The target is a winged helix-turn-helix transcriptional regulator from Acidobacteriota.

Target sequence: MKPDDHLFLRIADRLKALSDPNRLKILHALEHHEMCVSEIRDLIGGSQANVSKHLARMRQSGLLEARREGTNVYYRVADSTAFAVCRTVCDALESQAVTERDALARGRAAAGGQIR

Starting nanobody, numbered sequentially along its chain: QVQLQESGGGLVQAGGSLRLSCAASGNTSRIYTMGWYRQAPGKERELVASITVFGNTKYADSVKGRFTISRDNAKNTVYLQMNSLKPEDTAVYYCAALRPSGGSSFYLTEGNANYWGQGTQVTVSS

The predicted pose of the binder on its target:
């Protein structure tokens, strides 16, 4: 399938919404639970204002949706494909870390005479 | 379901250090927070320190600056480094864990843990 300009813009907007460490933590926290702002803040830390700002951005992008229950607003994941994106990147970073450790181990062995 | 095994307690002189460990085993999925409580003779059990799955930490005022909680996700283990120990720190220390269920809190409070270790004695002599 060939993407057009609208698809590229939508892909980019979705990826921008994921490109923040706190928003990634929020996504993971909501994987199995709905939560309100204070519950999310208690898990990930930071200010309520900053957490609310992240939630609004993620909702605007379509990653999350919200429902009202009494005086609380609860958030949930609306687009579960975001987890596949995050998992793919996580797997690649893990593979890269293994490769770097192996290369450092070979380099240390080759450089053993330099240390003495 | 979830088993918590503490280690590292013992007798230490005031000013000394101990490191407690708590290994979690069994079905640890959706354990959002783990922590340490303590109960001294004649006192209520109190939350000493907690750490969430995301690394957010909280401490009782009486231990801030002296105790550090940390976790090793690969080992499902939480540690409590206790420095500058005082006789007032003498207590049984309990590891605890929270798996929330419908409508429950996601953070440890004084009374909401679902899983408890057997406890380990810490005695600080003057």
């Amino acid at each position: 399938m060939k993407p057009d300009d609208h698809l590229f813009l939508r892909i980019a907007d979705r990826l921008k919404a994921l490109s923040d460490p706190n928003r990634l933590k929020i996504l993971h926290a909501l994987e199995h639970h709905e939560m309100c702002v204070s519950e999310i803040r208690d898990l990930i830390g930071g200010s309520q204002a900053n957490v609310s700002k992240h939630l609004a951005r993620m909702r605007q992008s379509g990653l999350l949706e919200a429902r009202r229950e009494g005086t609380n607003v609860y958030y949930r994941v609306a687009d579960s494909t975001a987890f596949a994106v995050c998992r793919t990147v996580c797997d690649a970073l893990e593979s890269q870390a293994v490769t770097e450790r192996d290369a450092l181990a070979r380099g240390r062995a080759a450089a053993g005479g330099q240390i003495r | 379901q979830v088993q918590l095994q503490e280690s590292g307690g013992g007798l230490v002189q005031a000013g000394g250090s101990l490191r407690l460990s708590c290994a979690a085993s069994g079905n640890t999925s959706r354990i959002y927070t783990m922590g340490w409580y303590r109960q001294a003779p004649g006192k209520e059990r109190e939350l000493v320190a907690s750490i969430t799955v995301f690394g957010n930490t909280k401490y009782a005022d009486s231990v801030k600056g002296r105790f550090t909680i940390s976790r090793d996700n690969a080992k499902n283990t939480v540690y409590l480094q206790m420095n500058s120990l005082k006789p007032e720190d003498t207590a049984v220390y309990y590891c605890a864990a929270l798996r929330p269920s419908g409508g429950s809190s996601f953070y440890l409070t004084e009374g909401n843990a679902n899983y408890w270790g057997q406890g380990t004695q810490v005695t600080v002599s003057s």

Every structure here is computed rather than measured, as is every verdict on whether a substitution strengthens, weakens or maintains binding.

## Variant 1: Y107Q

We begin in the binder's CDR3 with Y107Q, which is predicted to boost binding. The tyrosine simply rests against D42, on a target helix. Glutamine keeps that contact and adds a hydrogen bond to the D42 backbone, so a flexible amide seems the better fit for this polar spot. This variant becomes the running best.

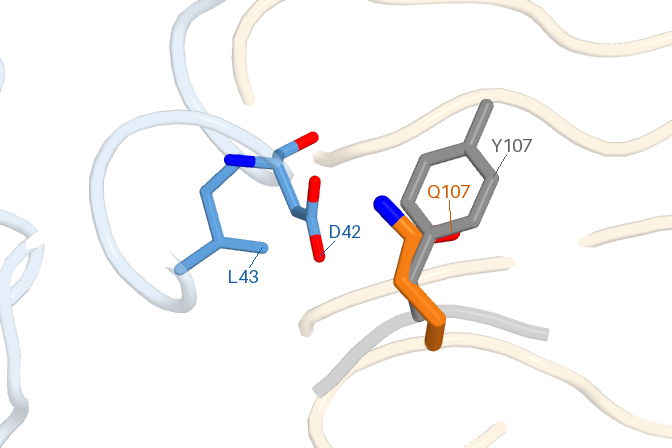
Y107Q beside target D42 and L43, with the old side chain in gray, the new one in orange and target residues in blue. Here and below, any dashes link polar atoms that lie close in one sampled model; the text goes by what most predictions agree on, which may be fewer bonds.

## Variant 2: F54W+N56W+F106M

Next comes F54W+N56W+F106M, and the calculation strongly disfavors it. In the running best, F54 of CDR2 sits among target K25, H28, A29, L43 and I44, while its neighbor N56 hydrogen-bonds to the backbone of target D42. F106 of CDR3 covers target H33, M35, E39 and L43. The model cannot place the variant reliably. Two tryptophans may be too bulky, but we cannot separate that from losing the ring at 106.

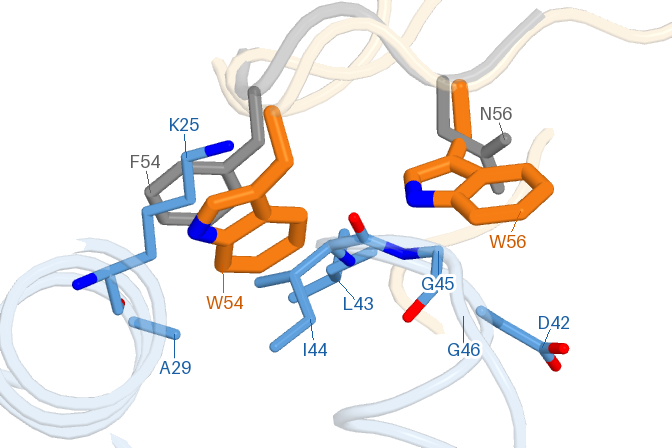
F54W+N56W laid onto the earlier pose, near target K25, A29 and D42 through G46.

## Variant 3: N56V+S101D+F106L

With N56V+S101D+F106L, the nanobody is far less likely to bind, by the model. Valine leans on target I44, but its side chain cannot replace the asparagine's hydrogen bond. Leucine loses the ring's contact with target H33, which the new aspartate in CDR3 only grazes. Elsewhere, binder F54 slips off target A29, and a hydrogen bond gained between binder Q107 and target D42 apparently does not compensate.

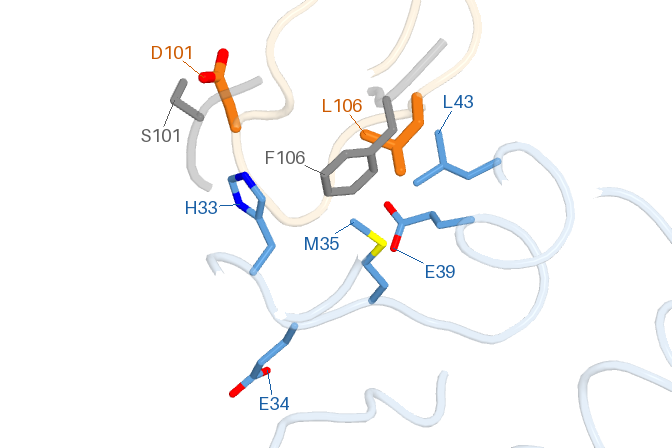
F106L+S101D with target H33, M35, E39 and L43.

## Variant 4: F54Q+K58N+F106H

F54Q+K58N+F106H is predicted to diminish binding sharply, and no dependable arrangement of the complex emerges. Both phenylalanines give way to more polar residues, which plausibly weakens the nonpolar contact around target L43. K58 in CDR2 had only skimmed target D42, though its share of the loss is unknown.

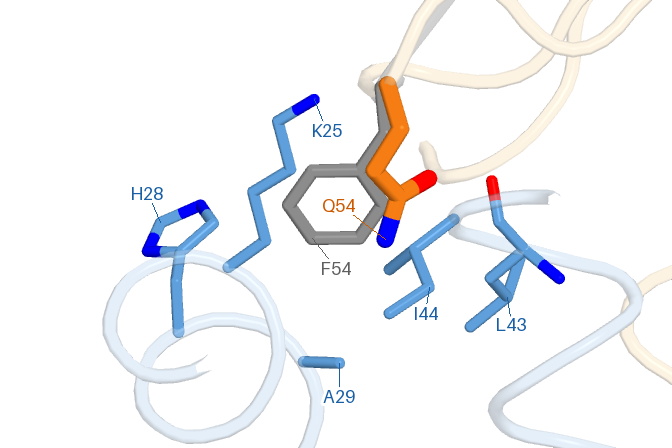
F54Q superimposed on the earlier pose, among target K25, H28, A29, L43 and I44.

## Variant 5: S104E+F106V

The CDR3 pair S104E+F106V is heavily disfavored by the calculation. Valine still meets target M35 and L43, but no longer reaches H33 or E39. Binder position 104 stays at the fringe of target E39, now bringing a like charge near it. Either could hurt, despite a new hydrogen bond from the backbone of binder P100 to target H33.

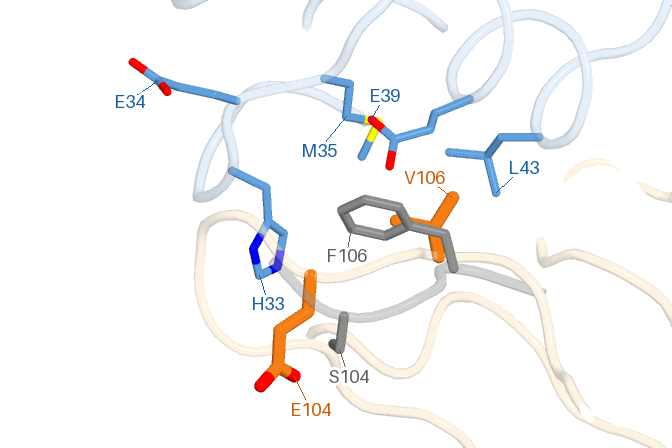
F106V+S104E facing target H33, M35, E39 and L43.

## Variant 6: T33M+N56S

Now take T33M+N56S, which the model finds much less likely to bind. In CDR1, methionine gives up the threonine's faint contact with target L43. Serine at 56 loses the hydrogen bond to the target's D42 backbone and merely brushes D42, L43 and G45. It may be too short, although the methionine could also be responsible.

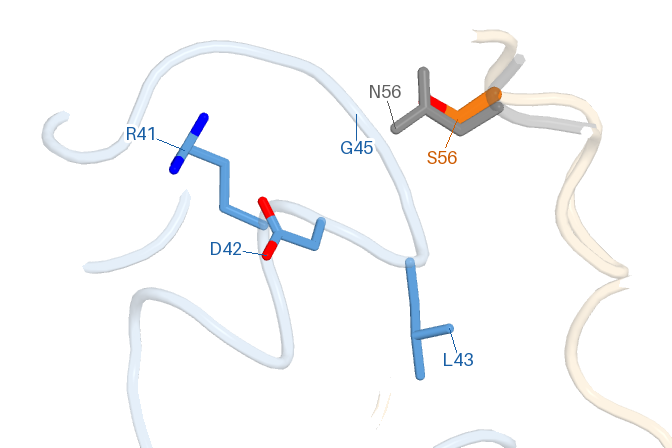
N56S near target R41, D42, L43 and G45.

## Variant 7: Y32Q+S101T

For Y32Q+S101T, the prediction is diminished binding. Binder Y32, in CDR1, lies against target H33 and L43 and hydrogen-bonds to the A29 backbone. Glutamine retains just a trace of the L43 contact. Position 101 makes no lasting contact before or after, so the missing ring is the likelier cause.

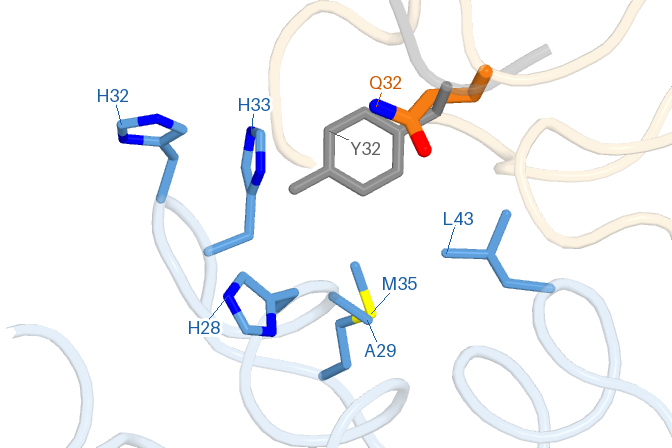
Y32Q with target A29, H32, H33 and L43.

## Variant 8: Y32N+N56G

Y32N+N56G is strongly disfavored, and the calculation settles on no trustworthy binding position. The pair removes side chains that hydrogen-bond to the target backbone at A29 and D42, including the ring against H33 and L43. Loosening CDR1 and CDR2 together may leave too little to hold the nanobody in place.

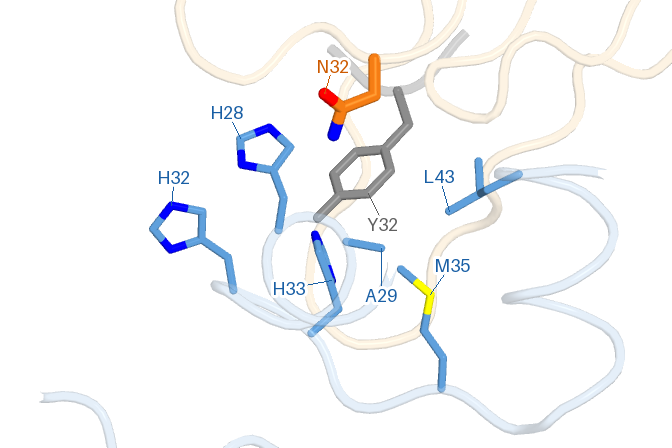
Y32N laid onto the earlier pose, beside target A29, H33 and L43.

## Variant 9: F54L+F106G

When we turn to F54L+F106G, predicted binding falls steeply, and the model is unsure where the nanobody sits. Leucine is nonpolar but lacks a broad, flat face, and glycine has no side chain at all. Both original rings touched target L43, so the variant presumably strips away much of its cover.

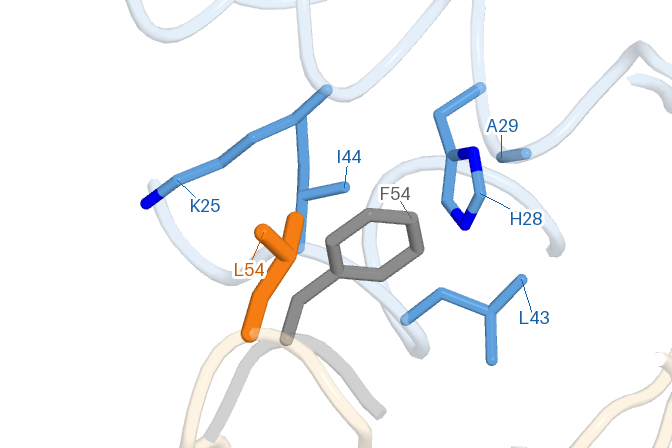
F54L overlaid on the earlier pose, with target K25, H28, A29, L43 and I44.

## Variant 10: F54Y+N56Y

The CDR2 pair F54Y+N56Y is favored by the calculation. Y54 keeps the phenylalanine's neighbors and adds hydrogen bonds to target H28 and the A29 backbone, while its own backbone bonds to target K25. Tyrosine seems to suit a site that offers both nonpolar surface and polar partners. Y56 trades the asparagine's hydrogen bond for a wider spread over target D42, L43, I44 and G45. This variant alone cannot divide the credit, and both substitutions join Y107Q in the running best.

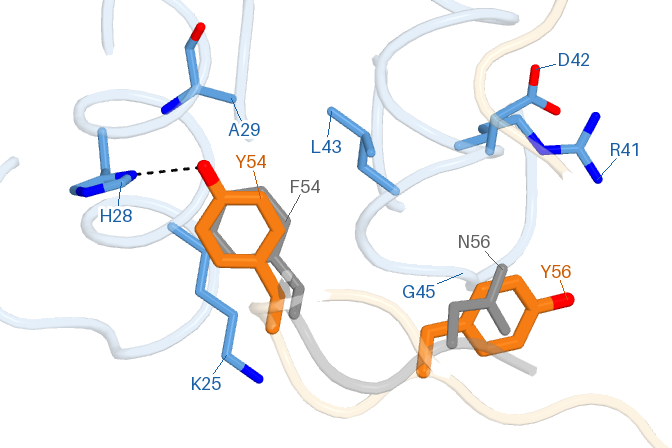
F54Y+N56Y among target K25, H28, A29, D42, L43 and G45.

## Variant 11: Y56N

The reversion Y56N leaves predicted binding about the same. Asparagine recovers its hydrogen bond to the target's D42 backbone and touches I44 and G45, while binder Y54 loses its backbone bond to target K25. So a ring's broad contact and an amide's hydrogen bond look interchangeable at 56, which points to F54Y as the main source of the previous gain. The running best keeps Y56.

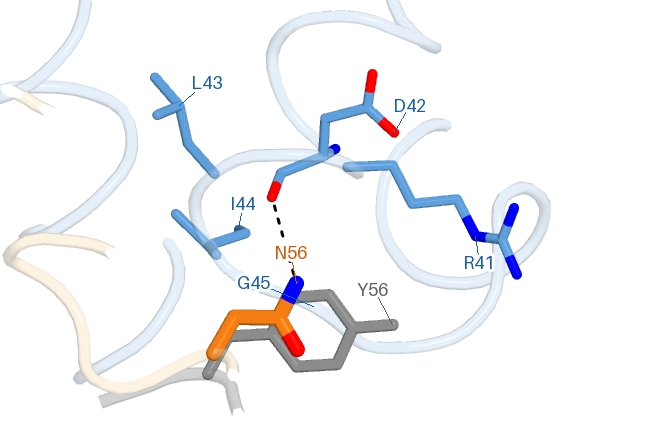
Y56N alongside target R41 through G45.

## Variant 12: Y32G

Y32G makes binding far less likely, by the model. In the current running best, this tyrosine hydrogen-bonds to target H33 and rests on H33 and L43. Glycine holds none of that, and binder Y56 also loses touch with target D42. With only one substitution, we can now infer that the side chain at 32 matters in its own right.

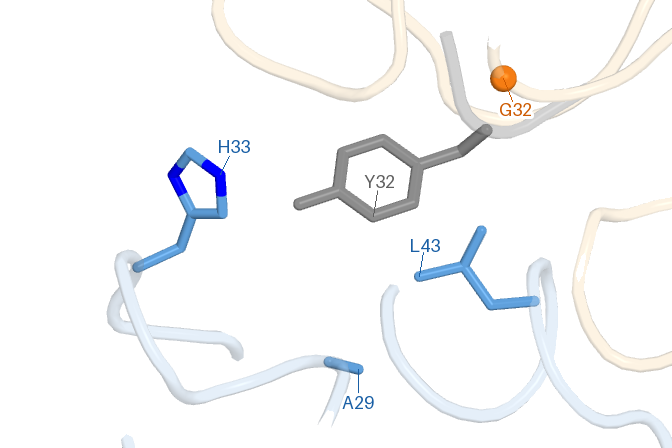
Y32G opposite target A29, H33 and L43.

## Variant 13: Y32K+S104V

Y32K+S104V is predicted to diminish binding greatly. Lysine reaches target L43 but does not engage H33, suggesting that a flexible, charged chain is a poor stand-in for a ring. Valine at 104 stays marginal to target E39, as serine was. Binder Q107 also loses its hydrogen bond to the target's D42 backbone.

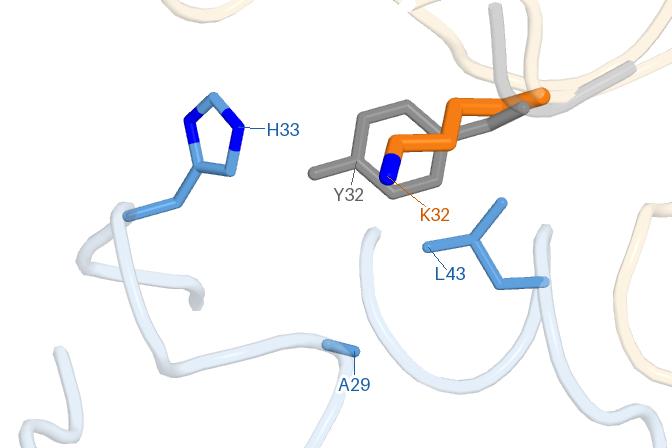
Y32K with target A29, H33 and L43.

## Variant 14: Y54L

On its own, Y54L is strongly disfavored by the calculation, which yields no reliable complex. Leucine cannot make the hydroxyl's hydrogen bonds, but neither could the starting phenylalanine, which sat well here. The likelier explanation is that the site between target K25, H28, A29, L43 and I44 needs an aromatic shape.

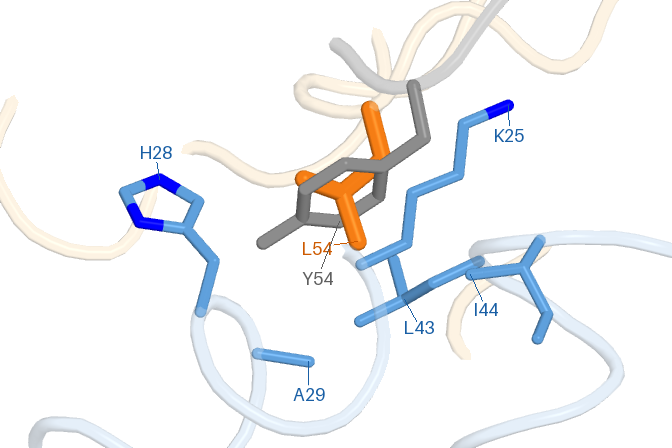
Y54L amid target K25, H28, A29, L43 and I44.

## Variant 15: T52F

With T52F, in CDR2, the model rates binding as much less likely. Threonine tucks against target L43 and hydrogen-bonds to its backbone. Phenylalanine removes the hydroxyl and adds considerable bulk. Either could be the problem, and the variant's placement is too uncertain to tell us which.

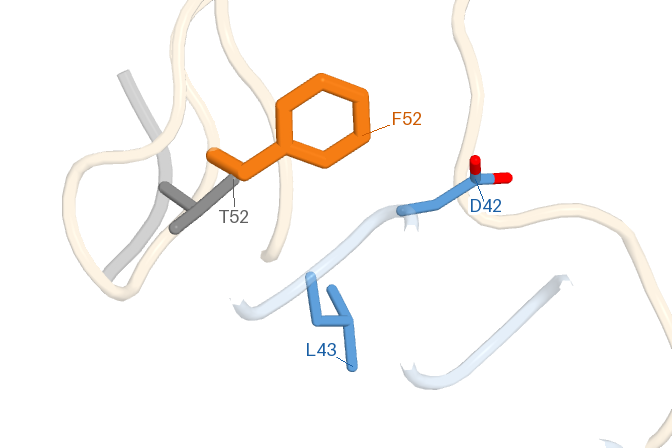
T52F next to target D42 and L43.

## Variant 16: T33N

Back in CDR1, T33N is roughly neutral in the calculation. The threonine's glancing contact with target L43 disappears, as does the hydrogen bond from binder Q107 to the target's D42 backbone. The contacts don't explain why that costs so little. The running best retains T33.

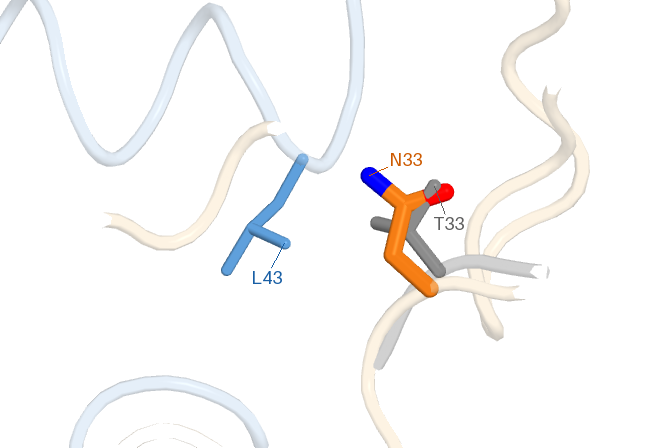
T33N near target L43.

## Variant 17: Y32F

Y32F is predicted to preserve binding at about the same level. Phenylalanine gives up the hydrogen bond to target H33, yet lies against A29, H33 and L43. Set beside the glycine result, this suggests that the ring does most of the work and the hydroxyl is optional. Y32 stays in the running best.

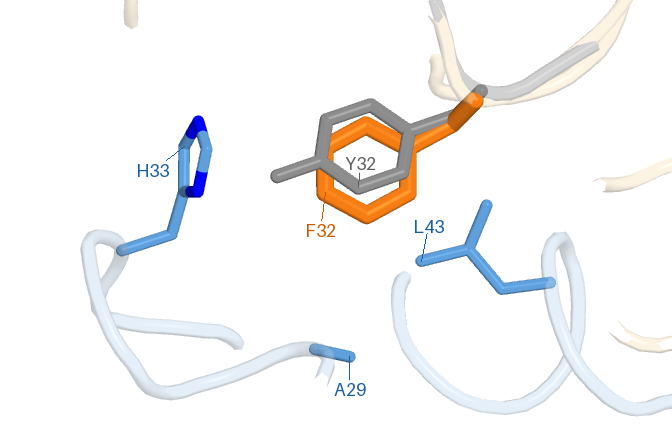
Y32F beside target A29, H33 and L43.

## Variant 18: V53I+S104K+F106Y

V53I+S104K+F106Y is more likely to bind, by the model. Y106 keeps the ring against target M35, E39 and L43, and its backbone now hydrogen-bonds to target D42. I53, in CDR2, comes just within reach of target H28. K104 only grazes target E39, though their opposite charges may help. We cannot single out one substitution, and all three enter the running best.

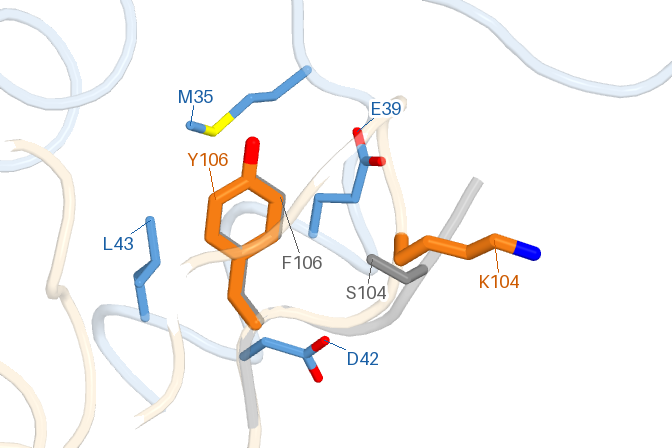
F106Y+S104K with target M35, E39, D42 and L43.

## What the target asks of a binder

The best design overall carries V53I+F54Y+N56Y+S104K+F106Y+Y107Q. The calculation favors it strongly over the start and models its interface with confidence.

Final sequence: QVQLQESGGGLVQAGGSLRLSCAASGNTSRIYTMGWYRQAPGKERELVASITIYGYTKYADSVKGRFTISRDNAKNTVYLQMNSLKPEDTAVYYCAALRPSGGKSYQLTEGNANYWGQGTQVTVSS

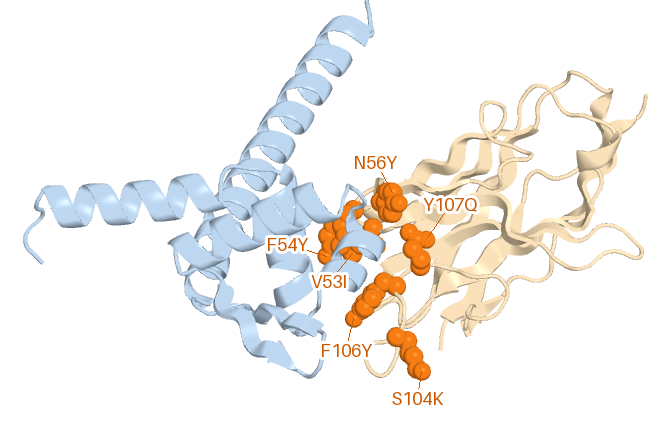
The whole final complex, with the target in pale blue, the binder in pale orange and side chains that differ from the start as orange spheres.

So what do the predictions favor? First, they favor aromatic rings at binder positions 32, 54 and 106, gathered around target L43. Tyrosine and phenylalanine serve about equally at 32. At 54, tyrosine looks best, probably because it also hydrogen-bonds to target H28 and the A29 backbone. At 106, the favored designs lay phenylalanine or tyrosine across target M35 and E39, although that position never changes alone.

Second, they favor polar partners for target D42 and the nearby backbone. In the final binder, the small T52 hydrogen-bonds to the backbone of target L43, Q107 to the backbone of target D42, and S105 to D42 itself. Position 56 accepts either asparagine for its hydrogen bond or tyrosine for its breadth.

What the predictions warn against is bulk at 52, and trading the rings at 32, 54 or 106 for small, aliphatic or more polar side chains. In the model, this target prefers flat rings around its leucine, with hydrogen bonds along their edges.